# A nanobody against a Vibrio DUF1566 domain-containing protein

Our target was a DUF1566 domain-containing protein from Vibrio, possibly just one domain of it: METDNHGPTGEFATFRNLEPTRLCAQYNTIGLYGRTNWRLATRDELSSLHSHYGNMFNAKGWATGDFYWSATSSGSNYYRVALGDGVVGSSPLSYHNYASCVSDS

The starting nanobody, numbered sequentially along the chain as the target is: QVQLQESGGGLVQPGGSLRLSCAASGSVSSLDDRGWYRQAPGKQREPVAISLTERLHLYAEPVKGRFTISRDNAQNKVYLQMNSLKPEDTAVYYCWLQRYYTGAESWGQGTQVTVSS

Predicted complex (target, then binder):
Amino acid sequence: METDNHGPTGEFATFRNLEPTRLCAQYNTIGLYGRTNWRLATRDELSSLHSHYGNMFNAKGWATGDFYWSATSSGSNYYRVALGDGVVGSSPLSYHNYASCVSDS
Amino acid sequence: QVQLQESGGGLVQPGGSLRLSCAASGSVSSLDDRGWYRQAPGKQREPVAISLTERLHLYAEPVKGRFTISRDNAQNKVYLQMNSLKPEDTAVYYCWLQRYYTGAESWGQGTQVTVSS
């Protein structure tokens, strides 16, 4: 699994609603890094990242001041994962969180 | 509805530079994606550069390092600085905008860029 730049794009930008799905769709449009299968990571994928590396700022320089959006729905909300401490929550689409796109090999 | 108008195209020698401008009229949100596509004769229209935010820009591989997209949200303008131009960059360049929440696309009429000795 490949990520878009070792963490959220836009220098720690946060996104409201499902804006990140359009982010990853535009990566596919432009063929970022020669790939066209970019998507938002699932809740479980983000949690696995933290389980493997621990605090993602210390490990990889990813922003950890806010949660990361996942593609995994929880009713009308979506799960989000804090990559500093592994906390999982869910939030309405009006919240702002980081986004990072992933691409499968 | 958004209307887009390009300017700045022309004829330039290989290695030269051009700056394209696009003026948007109508209601434009800072969240709307905007950018540039191009179409060479006999080829499909292809993306060149996309600006998603004031700081986040995407580039097609053939132009990376040579082209720079920028935007002015206050004046509803988007720019494409094209440096180190090659004959392969010859195309009609189209300004493009996509509504963030609806996905609706708007296109300019295009401006010709010709890179030739």

Nothing here was measured: every structure and every verdict on binding came from computation.

## The CDRs at target R22, Q26 and I30

We began in the binder's CDR3 with Q98→L, which ranked far lower than the starting design, our first reference. Q98 had hydrogen-bonded to target R22 and Q26 while resting against R22. With leucine, the complex could no longer be placed with confidence. Leucine is close to glutamine in size but has no amide, so the missing hydrogen bonds were the likely cause.

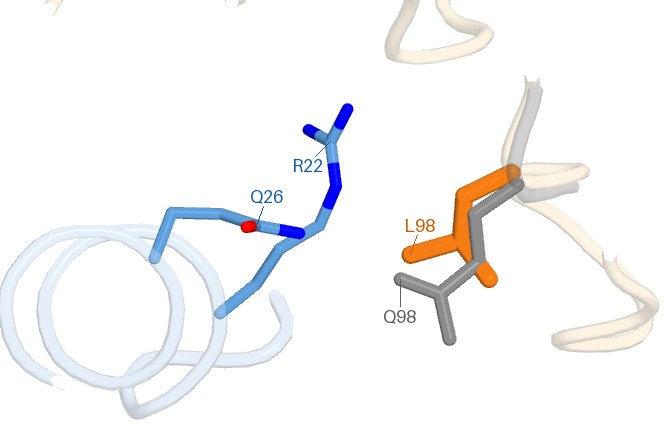
Binder Q98→L beside target R22 and Q26, with the old side chain gray, the new one orange and target residues blue, as in all the close-ups. Each close-up shows one of several predicted models, with close polar atoms joined by dashes; some don't hold up in repeat predictions, and the text doesn't count them.

The next candidate, D33→L in CDR1, was far inferior by the score. The aspartate had made a salt bridge with target R22 and a hydrogen bond to Q26, and the leucine version gave no reliable pose. Presumably leucine gave up both polar links without supplying enough packing in return.

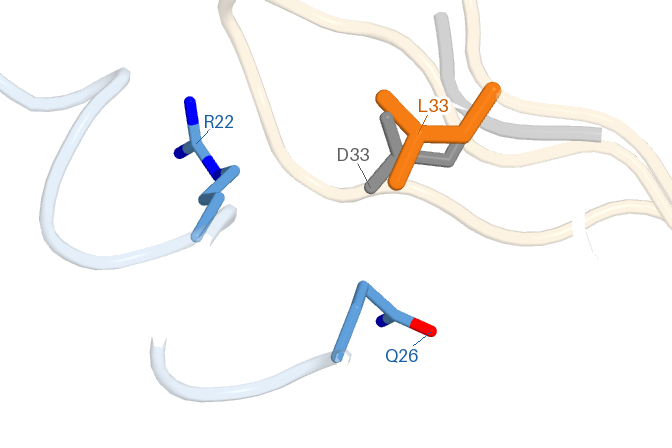
Binder D33→L next to target R22 and Q26.

In CDR2, I50→T underperformed badly in silico. The isoleucine had lain against target Q26, T29 and I30, all helical residues. Threonine left the binding mode uncertain. It keeps isoleucine's branched shape but is shorter and more polar, which may have made it a poor cover for this patch.

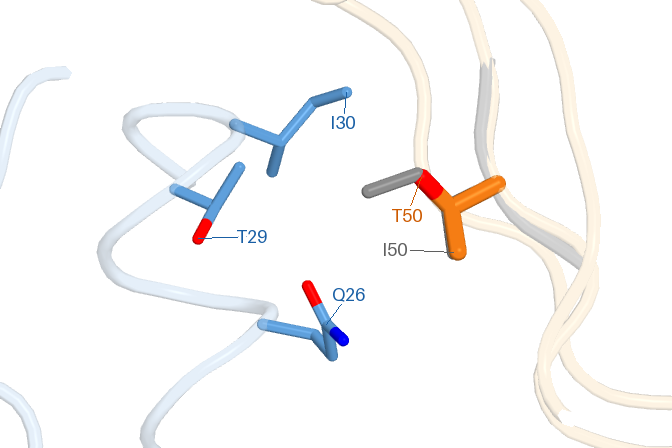
Binder I50→T, laid onto the earlier design's pose, with target Q26, T29 and I30.

Then came two mutations together, D33→F and I50→L, and the modelled interaction got stronger. F33 traded the aspartate's salt bridge and hydrogen bond for packing against target R22, L23 and Q26. A flat ring can lie along the carbon stems of arginine and glutamine, so polar neighbours need not demand a polar partner. L50 kept Q26 and I30 but let go of T29.

The pose shifted as well. Binder L52 and L56 picked up target Y27, and binder W96 met Q26. Meanwhile, binder L58 lost Q26, binder A60 lost I30, and binder Y100 lost its hydrogen bond to the backbone of E19. With so much moving, neither mutation could take the credit alone, and both went into the new reference.

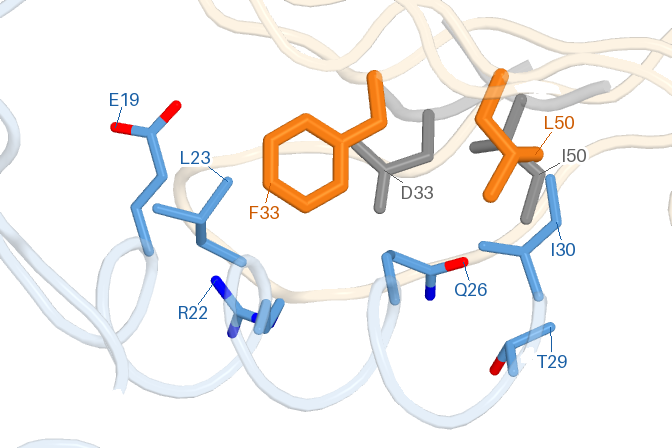
Binder D33→F and I50→L among target E19, R22, L23, Q26, T29 and I30.

## CDR2 and the helical surface

With L50→Q, the candidate ranked lower than that reference. The glutamine still sat against target Q26 and I30, as leucine had, and even added a hydrogen bond to Q26. Why was that not enough? An amide must shed water to enter an interface, and beside the hydrophobic I30 the new bond may not have repaid that cost. We kept L50.

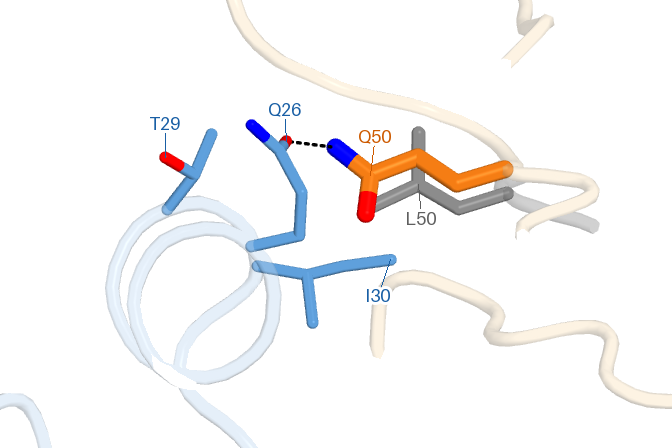
Binder L50→Q with target Q26, T29 and I30.

Further along CDR2, L58→I ranked about level with the reference. Leucine had packed against target Y27 and I30, and isoleucine held both while also reaching L32. The site apparently accepted either hydrophobic shape, and the extra neighbour brought no clear advantage, so L58 stayed.

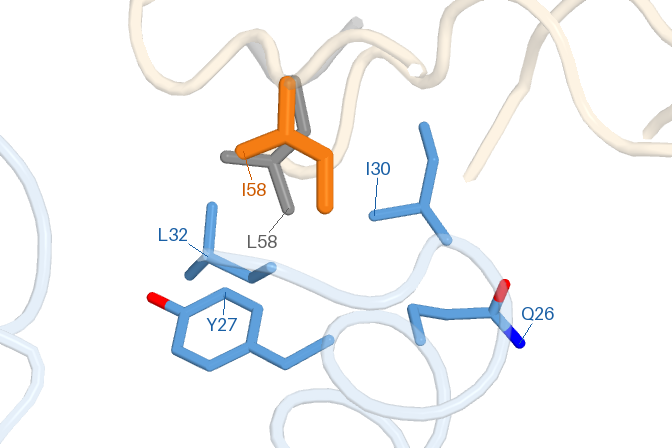
Binder L58→I near target Q26, Y27, I30 and L32.

For L52→Y, the modelled interaction became much weaker. Binder L52 had nestled among target L23, Q26 and Y27, whereas the tyrosine candidate found no dependable placement. A long, rigid ring tipped with a hydroxyl was probably a poor fit for the space that leucine filled.

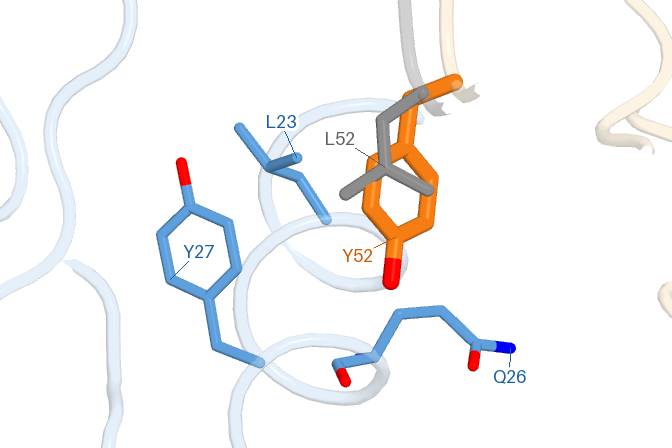
Binder L52→Y facing target L23, Q26 and Y27.

## The edges of the interface

Back in CDR1, L31→R outperformed the reference in silico. The leucine had only grazed target T14, but arginine formed a salt bridge with target E19. Its long side chain and positively charged tip suited that acidic partner, and the new pairing plausibly explained the gain. R31 was carried forward.

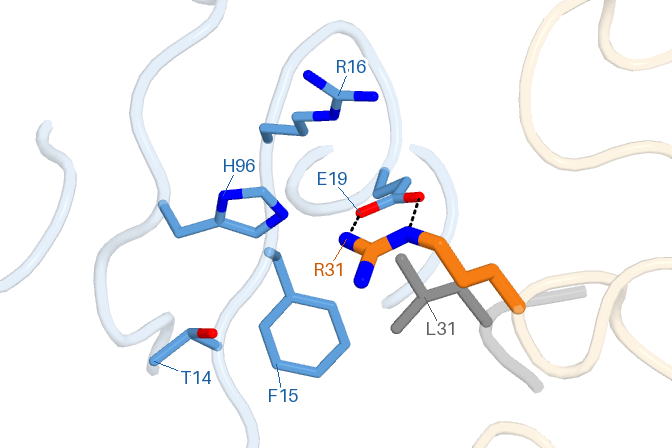
Binder L31→R with target T14, F15, R16, E19 and H96.

On that background, Y101→D in CDR3 was superior by the score and became the reference in turn. The tyrosine had brushed target N17 and R22, and the aspartate just brushed R22, so direct contacts did not explain the result. A negative charge near that arginine may have helped at a distance, but no salt bridge appeared.

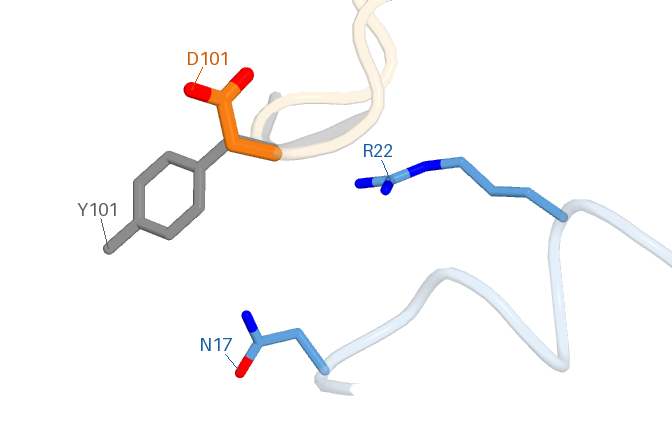
Binder Y101→D near target N17 and R22.

The CDR2 mutation Y59→F left the modelled interaction essentially unchanged. Either ring made only glancing contact with target I30. The hydroxyl that distinguishes them seemed to do little for the interface, and the reference kept its tyrosine.

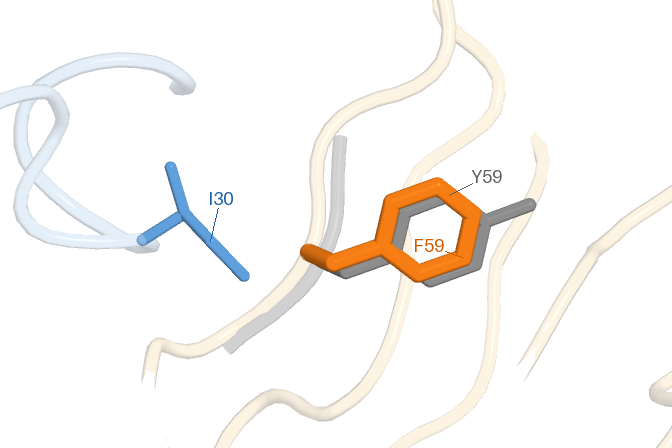
Binder Y59→F beside target I30.

We returned to CDR1 with R31→K, which underperformed in silico. Where arginine had bridged to target E19, lysine merely skimmed T14, E19 and H96. Binder T53 also lost its packing on target F15, and binder Y100 its packing on E19. Notice that the charge was the same. Arginine's extra reach and broad guanidinium group, which can donate several hydrogen bonds, probably made the difference.

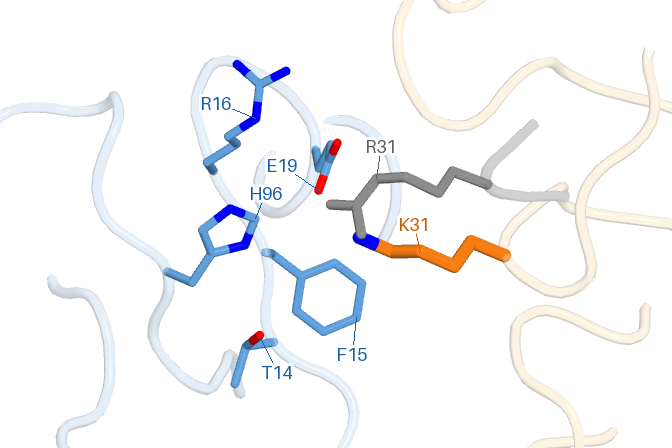
Binder R31→K among target T14, F15, R16, E19 and H96.

At the same position, R31→N was inferior by the score. The salt bridge gave way to a faint touch on target E19. Asparagine can donate hydrogen bonds, but it is short and neutral, and it seemed unable to engage the glutamate as arginine had.

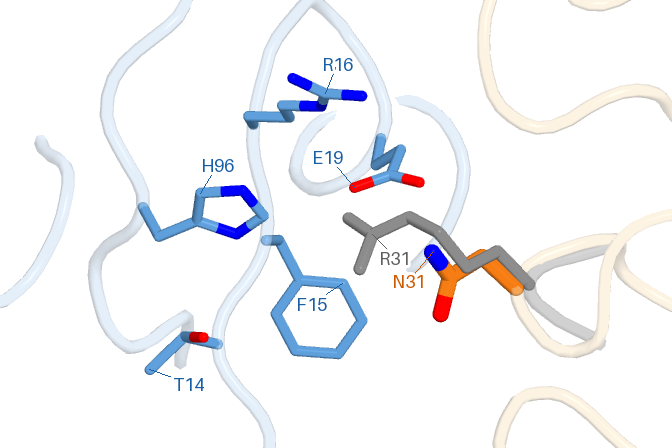
Binder R31→N with target T14, F15, R16, E19 and H96.

In CDR2, L52→G ranked far below the reference. Glycine removed the side chain that had packed against target L23, Q26 and Y27, and no trustworthy pose emerged. It may also have loosened the loop. Put that beside the tyrosine result, and this site seemed to need filling by a side chain of a particular size and shape.

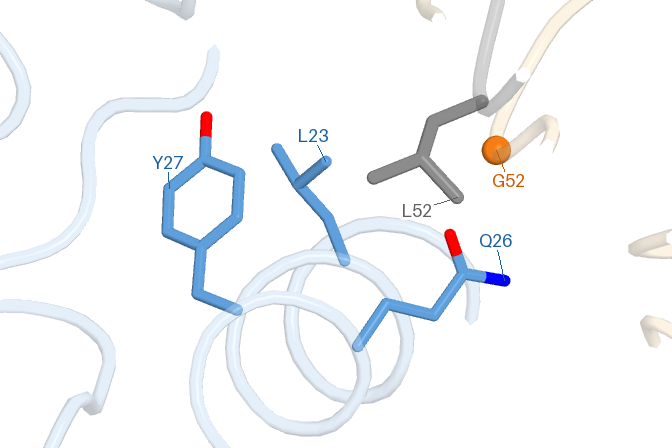
Binder L52→G opposite target L23, Q26 and Y27.

With D101→Q in CDR3, the modelled interaction got weaker. The aspartate had lightly touched target R22, and glutamine lightly touched both R16 and R22. Binder R31 even gained a hydrogen bond to target H96, so again the contacts offered no explanation. Still, aspartate had now ranked above two neutral residues, which fitted the idea that negative charge helped near these arginines. D101 remained.

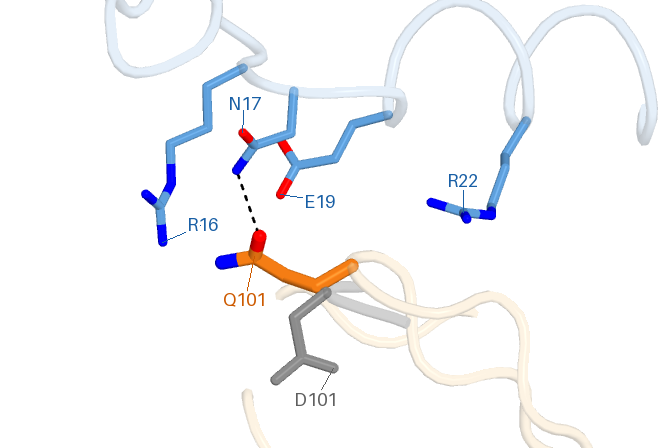
Binder D101→Q near target R16, N17, E19 and R22.

## Around target E19, R22 and Q26

The following candidate paired W96→H with G103→I, both in CDR3, and was far inferior by the score. Binder W96 had leaned on target Q26, while the smaller histidine kept no consistent contact with the target. Position 103 only skirted R22, before and after, and binder L56 lost its hold on target Y27. Shrinking the ring may have removed useful packing, or replacing a flexible glycine may have strained the loop. This candidate could not separate the two.

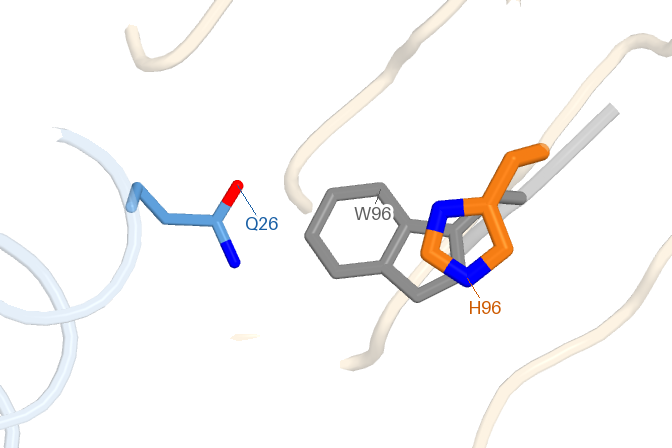
Binder W96→H beside target Q26.

Another pair, F33→L in CDR1 and L52→I in CDR2, underperformed by a wide margin in silico. F33 had covered target R22, L23 and Q26, and L52 had covered L23, Q26 and Y27. Each replacement kept only Q26. Binder R55 gained a salt bridge to target E11, but binder T53 lost its hydrogen bond to that residue, binder L56 came off Y27, and binder Y100 came off E19. The mutations looked conservative, yet together they thinned the packing considerably. That probably drove the drop, though we could not assign it to either one.

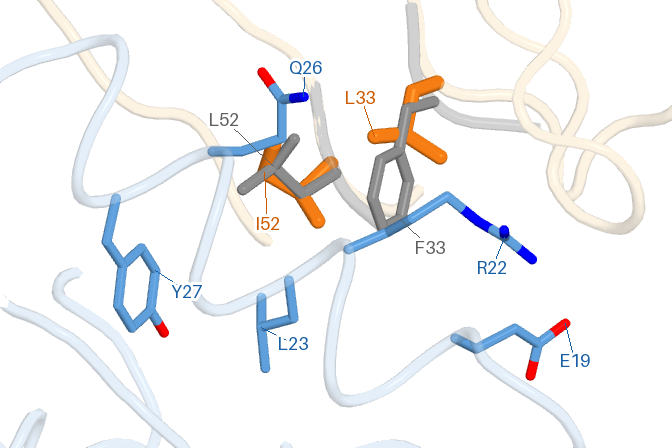
Binder F33→L and L52→I with target E19, R22, L23, Q26 and Y27.

The CDR1 mutation R31→S ranked lower than the reference. Serine, small and uncharged, lost the salt bridge to target E19 and made no lasting contact of its own. The bridge from binder R55 to target E11 appeared here too, but evidently did not compensate. Arginine had now outranked leucine, lysine, asparagine and serine, and it alone had paired with E19.

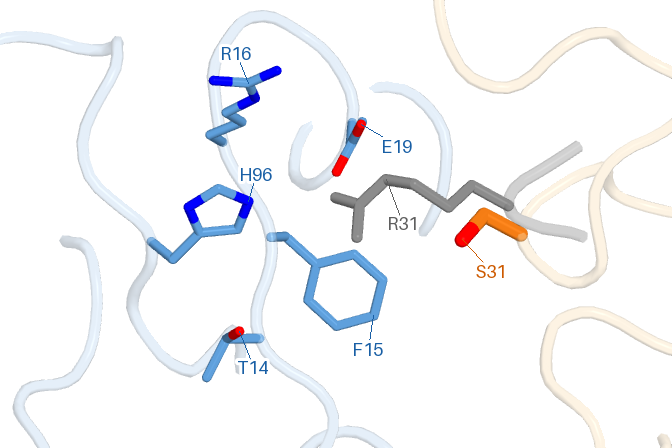
Binder R31→S near target T14, F15, R16, E19 and H96.

With F33→D, which restored the starting residue, the modelled interaction got far weaker. The ring's packing against target R22, L23 and Q26 was gone, and the complex had no convincing pose. Remember that aspartate had bridged to R22 in the starting design. Here it sat alongside L50, R31 and D101, and the interface had apparently come to depend on the ring. What a residue was worth seemed to depend on the design around it.

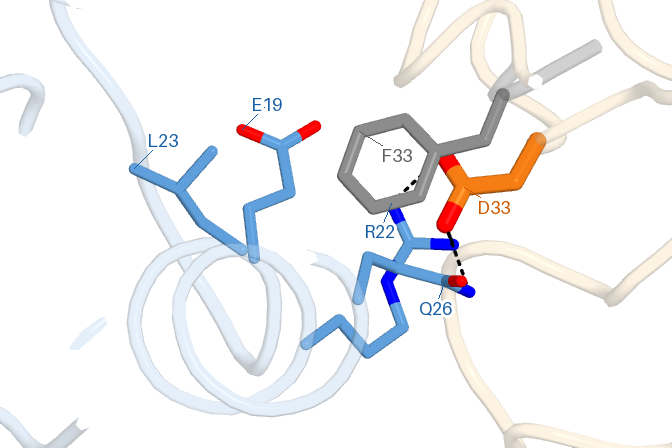
Binder F33→D with target E19, R22, L23 and Q26.

## The whole interface

The best design was the reference established by Y101→D, carrying L31→R, D33→F, I50→L and Y101→D. It ranked far higher than the start, and its interface was predicted with confidence.

Its sequence was: QVQLQESGGGLVQPGGSLRLSCAASGSVSSRDFRGWYRQAPGKQREPVALSLTERLHLYAEPVKGRFTISRDNAQNKVYLQMNSLKPEDTAVYYCWLQRYDTGAESWGQGTQVTVSS

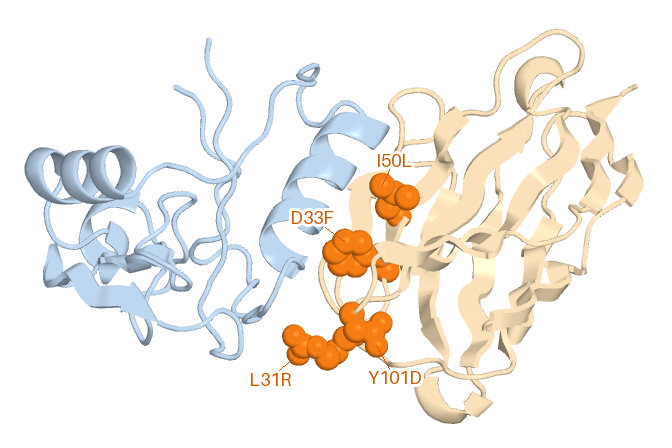
The whole final complex, with the target pale blue, the binder pale orange and the side chains that differ from the start as orange spheres.

So what did this target want? Above all, the predictions favored close hydrophobic packing across its helical residues, from R22 to I30. That meant an aromatic ring at binder position 33, over target R22, L23 and Q26. It also meant leucine at 52, against L23, Q26 and Y27, and a hydrophobic side chain at 50, against Q26 and I30. Position 58 took leucine or isoleucine about equally well. Binder W96 and L56 extended this surface, as did the framework's Y37 and P47, though none was tested alone.

Around that packing, the predictions favored a few particular polar groups: glutamine at binder 98 to hydrogen-bond with target Q26, arginine at 31 to pair with target E19, and aspartate at 101, perhaps for its charge. In the final model, binder Y100 and T102 also held target R22 through backbone hydrogen bonds, and binder T53 engaged the target loop at E11, A13 and F15.

The changes to avoid, by these predictions, were polar residues at binder 50, a much larger or smaller residue at 52, leucine at 98, lysine or shorter side chains at 31, and giving up the ring at 33 once the interface had formed around it. An added hydrogen bond or salt bridge was no guarantee of stronger predicted binding, especially when it came at the expense of packing.